# Designing a minibinder against a lipocalin-like domain

The target is a lipocalin-like domain-containing protein from Gammaproteobacteria.

Target sequence: MKANDLYGTWRLRSFKHTVLESGIESNIMGNQPQGAITFTQDHCVTVIITAERQHQIAENETDIREKLLYENMMAYMGRFVLHDDLCDFYIDIAWKPAWVGLQLQRKITLQDDILTIDTLPQLGIDGKRITAKLVWQKQPTPSL

Starting binder: SSEEDEEELAEVLREVLEYVRELRRKGEIEADMIEKFEFKNYVAYFVSSGFGDKILIYDKNGNLVFKEESVIR

Folding the sequences together gives this model.
């Protein structure tokens, strides 16, 4: 896979966590998460993701809800370096300051207009190894 | 006593973790999930997001007495 294969904008189709030990998956951002990832020829990457909106009747009474709204989104940009199917993201700007300066490695798989991006395994709060799998679809270039 | 409080907190945490493991095993963790537990003199929350999970435990006076989080990047 070459960087040319990535250039453009891709729309998020699914965001799942997979438990490595069992293979069990969950739609951690809902059934219809919204997002876009853009790769540019100057080797920048930009990601925006929001979780699926709920049909919740829940009023704003929970003590922690406001804080969680900030944590149920993702917005960052940086530079990318591709080595076959391994892509390093170098985060320059992020919605969470702690992400600035991180180097995050992803496994990237391309088949037709579907881009699959997998994180490295990381520990969940319950001690299980979790990988995030994001499926993206190429956005058609506007005809206008 | 301080020893009794620590034992109760550990028991609450074990109950929360057991519940999280069952949710994970069943694939039932969802976006914006907030699960509340009332156990002994504590209120605990399990909170999930696309970036990981949190466990927050408050005592009966509303003070945060335990926080653990895991980040999935």
């Amino acid at each position: 896979m070459k960087a040319n294969d990535l250039y453009g904008t891709w729309r998020l189709r699914s965001f799942k966590h997979t438990v490595l030990e069992s293979g069990i998956e969950s739609n951690i951002m809902g059934n219809q998460p919204q997002g876009a990832i853009t790769f540019t020829q100057d080797h920048c990457v930009t990601v925006i993701i929001t979780a699926e909106r709920q049909h919740q009747i829940a009023e704003n009474e929970t003590d922690i809800r406001e804080k969680l709204l900030y944590e149920n989104m993702m917005a960052y940009m940086g530079r990318f370096v591709l080595h076959d199917d391994l892509c390093d993201f170098y985060i320059d700007i992020a919605w969470k300051p702690a992400w600035v300066g991180l180097q995050l490695q992803r496994k990237i798989t391309l088949q037709d207009d579907i881009l699959t991006i997998d994180t490295l395994p990381q520990l969940g709060i319950d001690g299980k190894r979790i990988t995030a799998k994001l499926v993206w679809q190429k956005q058609p270039t506007p005809s206008l | 006593s301080s020893e009794e409080d620590e034992e109760e907190l550990a028991e609450v945490l074990r109950e929360v973790l057991e519940y999280v493991r069952e949710l994970r095993r069943k694939g039932e963790i969802e976006a914006d999930m907030i699960e509340k537990f009332e156990f002994k003199n504590y209120v605990a929350y399990f909170v999930s997001s696309g970036f990981g999970d949190k466990i927050l435990i408050y005592d009966k006076n509303g003070n945060l007495v335990f926080k653990e989080e895991s980040v999935i990047r």

All structures and binding outcomes here are computed predictions, not measurements.

## The helix and the sheet

Claim: the mutant with Leu17→Met, Arg21→Tyr, Leu56→Phe and Glu69→Arg binds better than the template, initially the starting binder. Leu17 and Arg21 sit by target Asp126, Leu56 has no stable contact, and Glu69 lies near the like-charged target Glu71. Agree or disagree?

Result: Disagree; it is predicted to bind worse. It cannot be placed reliably on the target, so contacts offer no explanation.

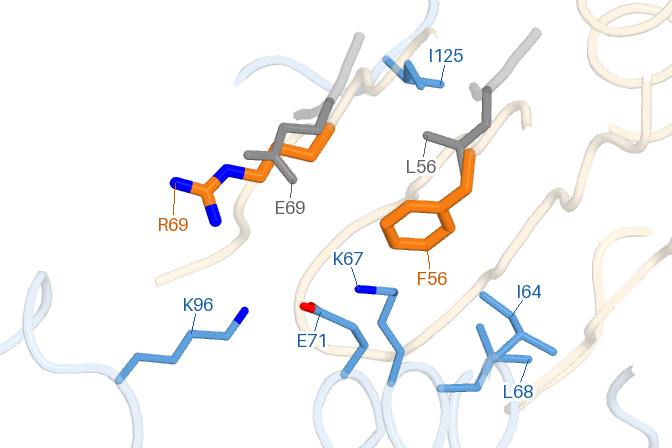
Glu69→Arg and Leu56→Phe, with old side chains gray, new ones orange, and target residues including Lys67 and Glu71 blue. In every panel, a dashed line is a polar contact in that particular model; the discussion ignores those that don't recur across predictions.

Does combining Arg24→Leu, Glu30→Asp, Lys54→Arg and Ser70→Ile strengthen binding? Arg24 and Lys54 form salt bridges with target Asp126 and Glu71, respectively. Glu30 grazes target Ile28, and Ser70 hydrogen-bonds to the backbone of target Leu123.

Result: No, predicted binding gets weaker. The mutant's placement is uncertain, though leucine cannot preserve Arg24's salt bridge.

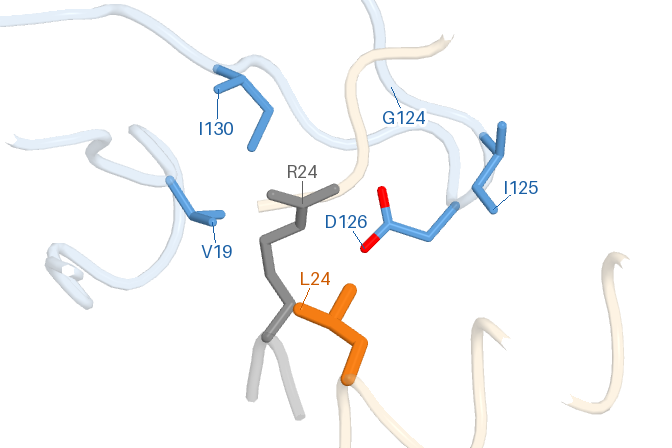
Arg24→Leu, with target Val19, Asp126 and Ile130.

## The loops and the last strand

True or false: Arg21→Asn, Ile34→Val, Phe51→Leu and Val71→Ile would cost some binding. Arg21 touches target Asp126, Ile34 meets target Ile64 and Leu68, Phe51 rests against target residues 71–74 and Trp95, and Val71 grazes target Gln122.

Result: False; predicted binding is about equal, and the template stays. Asn21 and Val34 give up some contact, Ile71 changes little, and Leu51 shifts toward target Lys96 and Trp99. These positions seem to tolerate some variation.

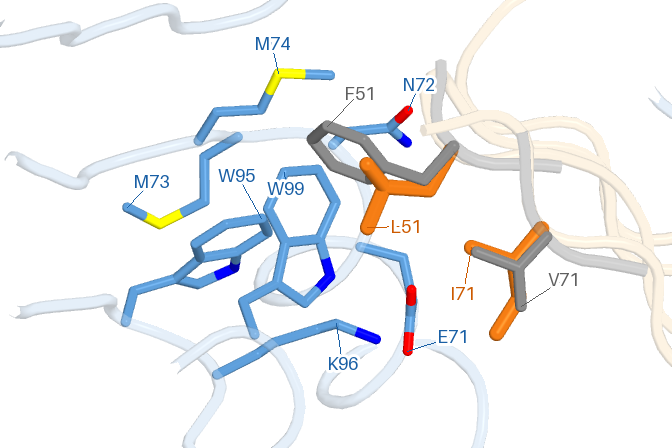
Phe51→Leu and Val71→Ile, with target Met74, Trp95 and Trp99.

What consequence does Ser70→Ala have? This last-strand serine lies against target Gly124 and Ile125 while hydrogen-bonding to target Leu123.

Result: Predicted binding becomes stronger, and this mutant becomes the template. Alanine loses the hydrogen bond but keeps the packing. Since isoleucine appeared in a weaker mutant, a small nonpolar side chain probably fits best this close to the target backbone.

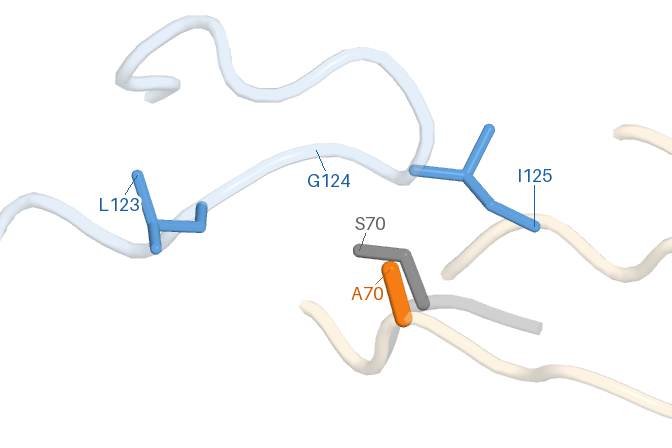
Ser70→Ala, with target Leu123, Gly124 and Ile125.

Do Glu30→Leu, Ala31→Ile, Phe51→Tyr and Tyr58→Arg together hurt or help? Glu30 brushes target Ile28, whose backbone pairs with Ala31. Phe51 nestles among target Phe15, Ile49 and Met74, and Tyr58 grazes target Lys67.

Result: They hurt predicted binding, and no reliable complex emerges. Tyrosine's hydroxyl may suit that greasy pocket poorly, but no replacement can be singled out.

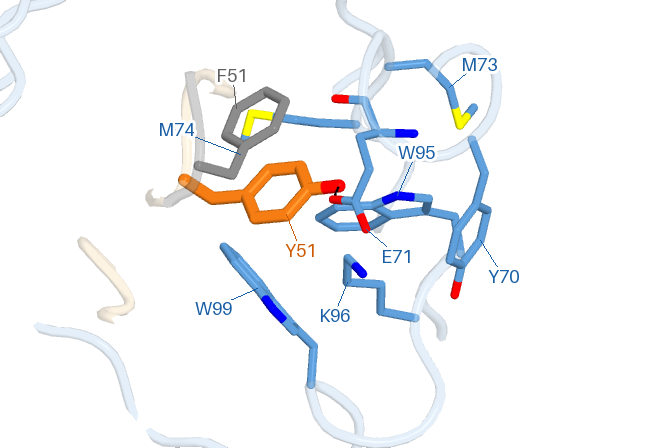
Phe51→Tyr, with target Met73, Met74 and Trp95.

Claim: Lys67→Glu with Ile72→Tyr improves on the template. Binder Lys67 has no lasting partner, while Ile72 touches target His17, Gln122 and Ile130. Agree or disagree?

Result: Agree, it is predicted to bind better, and both replacements are kept. Tyr72 lies against target His17, Gly124 and Ile130, while Glu67 remains unpaired. The broad ring may cover this patch better.

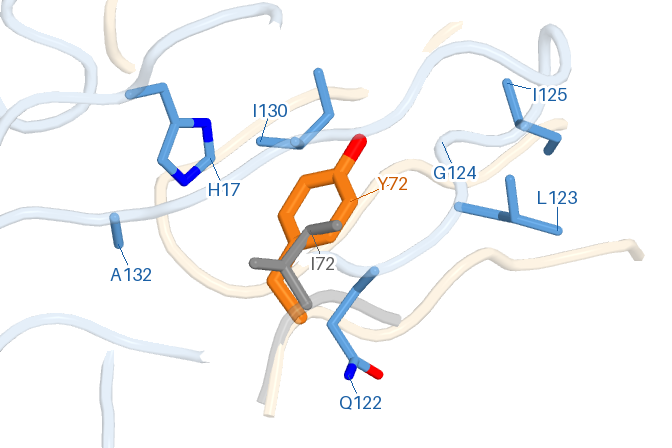
Ile72→Tyr, with target His17, Gly124 and Ile130.

## The strands and binder position 24

Does Asp53→Phe with Glu68→Asp strengthen binding? Both original residues touch target Ile125, and Asp53 also hydrogen-bonds to its backbone.

Result: No, predicted binding gets much weaker, with no dependable placement. Phenylalanine's side chain cannot make that hydrogen bond, and the shorter Asp68 may lose reach.

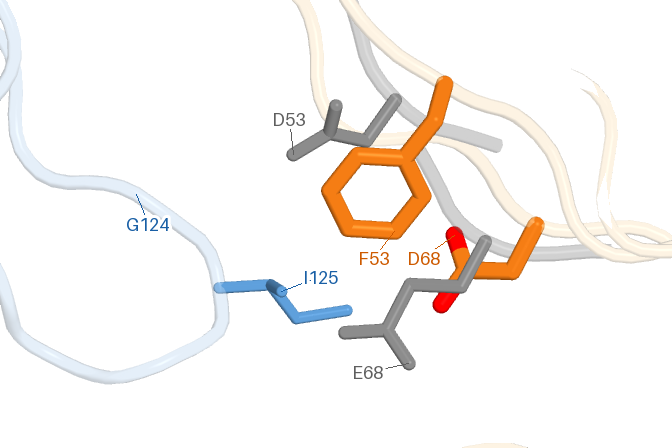
Asp53→Phe and Glu68→Asp, with target Gly124 and Ile125.

True or false: Arg24→Lys with Ser48→Asn would cost binding. From the helix, Arg24 pairs with target Asp126 and leans on target Lys128 and Ile130. Ser48 skims target Ile28 and Asn72.

Result: True, the predicted loss is large. Lys24 keeps the salt bridge but loses target Lys128 and Ile130, while Asn48 stays marginal. Charge alone seems insufficient at position 24.

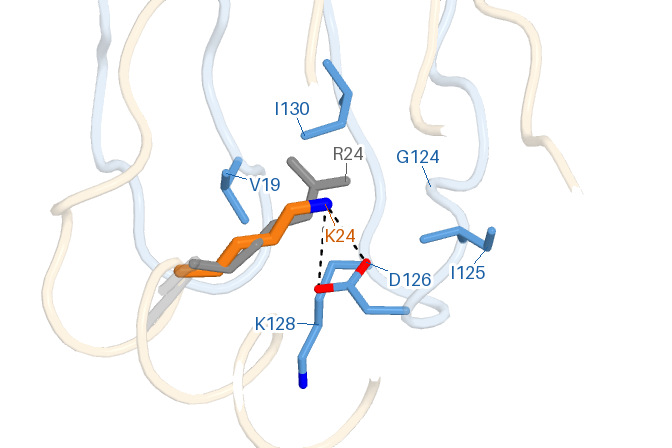
Arg24→Lys, with target Asp126, Lys128 and Ile130.

What follows from Val47→Leu with Val71→Glu? These strand valines touch target Leu68 and Trp99, respectively.

Result: Modelled binding becomes stronger, and both enter the template. Leu47 makes only light contact, while binder Glu71 forms a salt bridge with target Lys96, a plausible but unproven source of the gain.

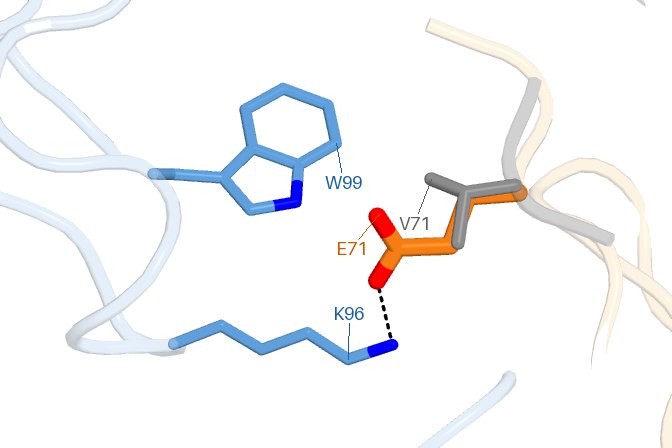
Val71→Glu, with target Lys96 and Trp99.

Does Arg24→Lys with Leu47→Arg hurt or help? Arg24 now contacts target Val19, Asp126 and Ile130, and Leu47 brushes target Ile64, Lys67 and Leu68.

Result: It hurts predicted binding. Lys24 retains only the salt bridge, Arg47 meets target Leu68, and binder Ala31 and Ser49 lose hydrogen bonds to the target backbone. Either replacement could be responsible.

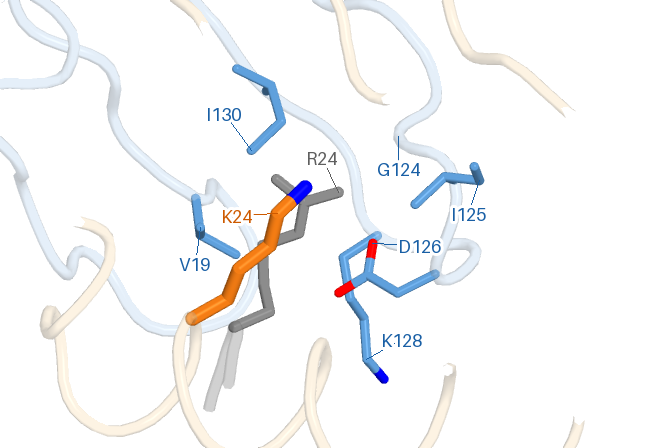
Arg24→Lys, with target Val19, Asp126 and Ile130.

## The helix, its following loop and the sheet

Claim: Val12→Ala, Glu30→Arg, Asp32→Gly and Lys54→Thr make a better binder. Val12 lacks steady contact, Glu30 grazes target Ile28, Asp32 hydrogen-bonds to target Asn72, and Lys54 pairs with target Glu71. Agree or disagree?

Result: Agree, it is expected to bind better, and all four are kept. That hydrogen bond and salt bridge disappear, but Thr54 and Leu47 settle against target Lys67, which gains a salt bridge to binder Glu67. A closer fit to this target helix may outweigh the losses.

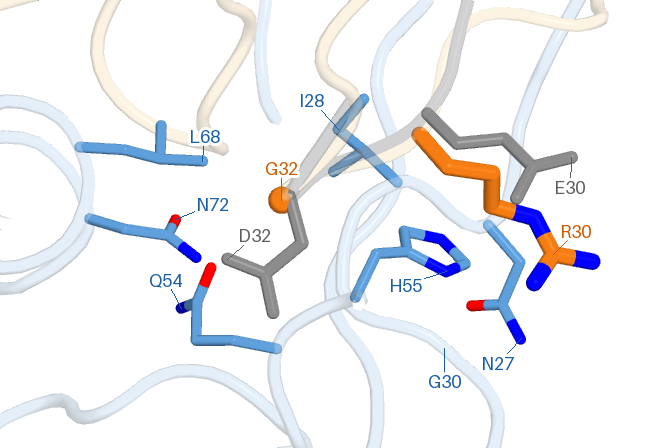
Asp32→Gly and Glu30→Arg, with target Asn27, Ile28 and Asn72.

Does Arg21→Ile with Asp53→Lys strengthen binding? Arg21 touches target Asp126, and Asp53 touches target Ile125.

Result: No, computed binding gets far weaker, leaving no trustworthy structure. Position 21 tolerated asparagine earlier, so the charge reversal at 53 is suspect, although isoleucine may contribute.

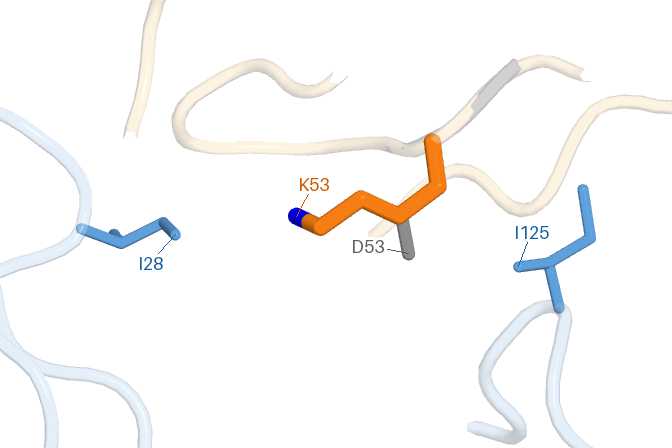
Asp53→Lys, with target Ile28 and Ile125.

True or false: Arg24→Leu with Arg30→Val would cost binding. Arg24 engages target Val19, Asp126 and Ile130, while Arg30 skims target Asn27 and Ile28.

Result: True, predicted binding falls sharply. Val30 remains peripheral. Leu24 still touches target Asp126 but loses the salt bridge and the other packing, suggesting that both charge and reach matter.

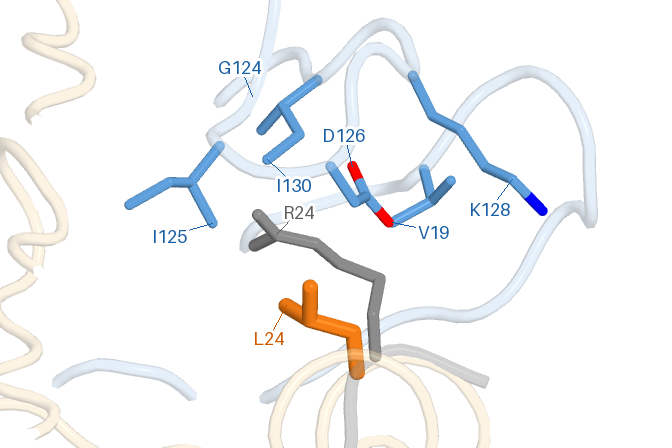
Arg24→Leu, with target Val19, Asp126 and Ile130.

What consequence does Val20→Ala with Gly27→His have? Val20 rests on target Asp126, and Gly27, in the loop, grazes target Ile24 and Ser26.

Result: Predicted binding becomes much weaker. His27 gains contact with target Ile24, but Ala20 scarcely reaches target Asp126, and binder Arg24 loses target Val19. Valine's bulk or glycine's flexibility may have supported this region.

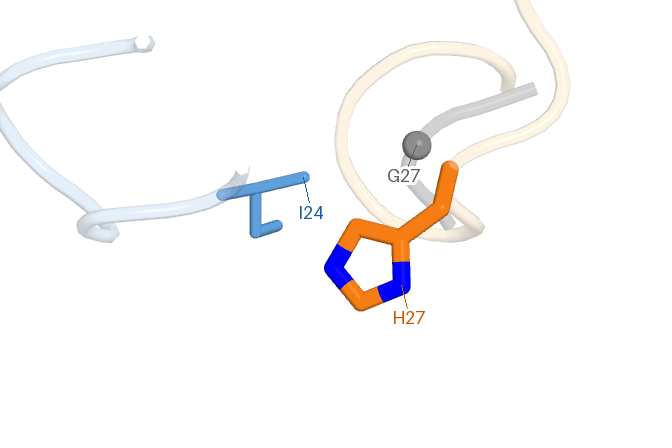
Gly27→His, with target Ile24.

## The tail and the middle strands

Does Ser48→Phe with Arg73→Pro hurt or help? Ser48 brushes target Ile28 and Leu68. The terminal Arg73 lies across target Trp99, Leu102 and Leu104, its backbone hydrogen-bonded to target Arg106.

Result: It greatly hurts predicted binding. Pro73 preserves the arginine's contacts and Phe48 only grazes target Asn72, so the contacts do little to explain the drop.

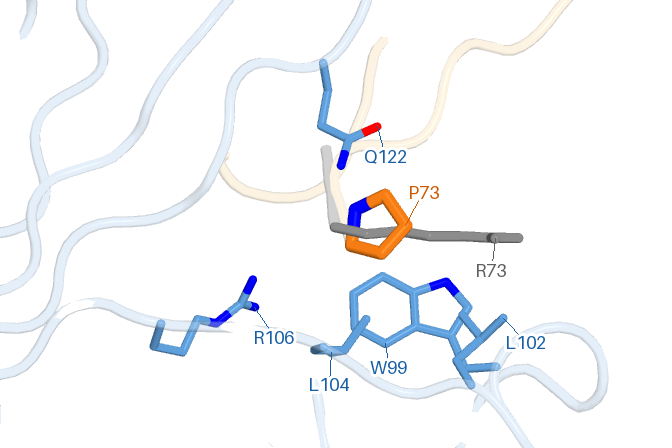
Arg73→Pro, with target Trp99, Leu102, Leu104 and Arg106.

Claim: Arg25→Asp with Asp53→Glu beats the template. Arg25, on the helix, skims target Ile24, and Asp53 touches target Ile125. Agree or disagree?

Result: Agree, it is predicted to bind better, and both are kept. Asp25 stays peripheral, while Glu53 hydrogen-bonds to the backbone of target Ile125. Its extra reach may outweigh repulsion from nearby target Asp126.

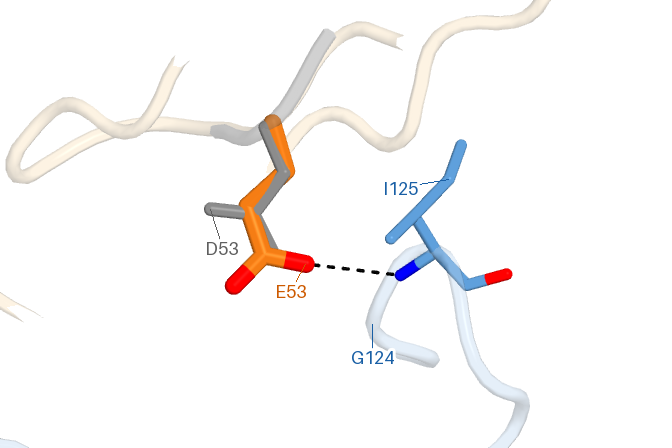
Asp53→Glu, with target Gly124 and Ile125.

## The whole interface

The best design, predicted to bind far better than the start, carries Val12→Ala, Arg25→Asp, Glu30→Arg, Asp32→Gly, Val47→Leu, Asp53→Glu, Lys54→Thr, Lys67→Glu, Ser70→Ala, Val71→Glu and Ile72→Tyr.

Final binder: SSEEDEEELAEALREVLEYVRELRDKGEIRAGMIEKFEFKNYVAYFLSSGFGETILIYDKNGNLVFEEEAEYR

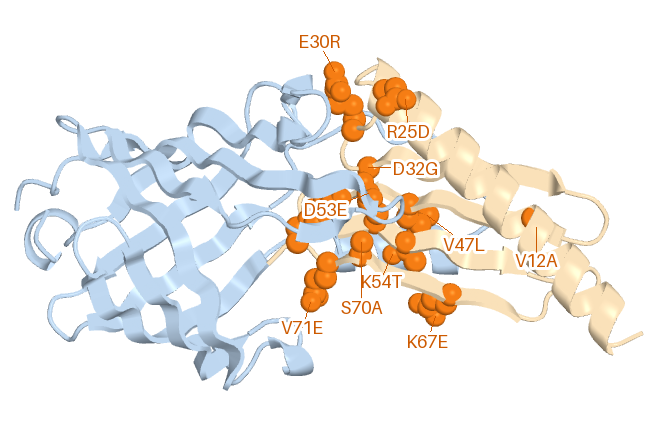
The final complex, with the target pale blue, the binder pale orange and changed side chains as orange spheres.

The predictions favor a binder that surrounds target residues 124–126, with arginine at 24 for charge and packing, valine at 20, glutamate at 53 to reach the backbone, a small alanine at 70 and an aromatic ring at 72. They also favor a hydrophobic residue at 51 beside target Met74, nonpolar packing from 34 and 47 on target Ile64, and glutamates at 67 and 71 facing target Lys67 and Lys96.

They argue against lysine or leucine at 24, phenylalanine or lysine at 53 and, more tentatively, tyrosine at 51 or bulk at 70. Only Ser70→Ala was tested alone, so the other preferences are inferred from contacts and combined replacements.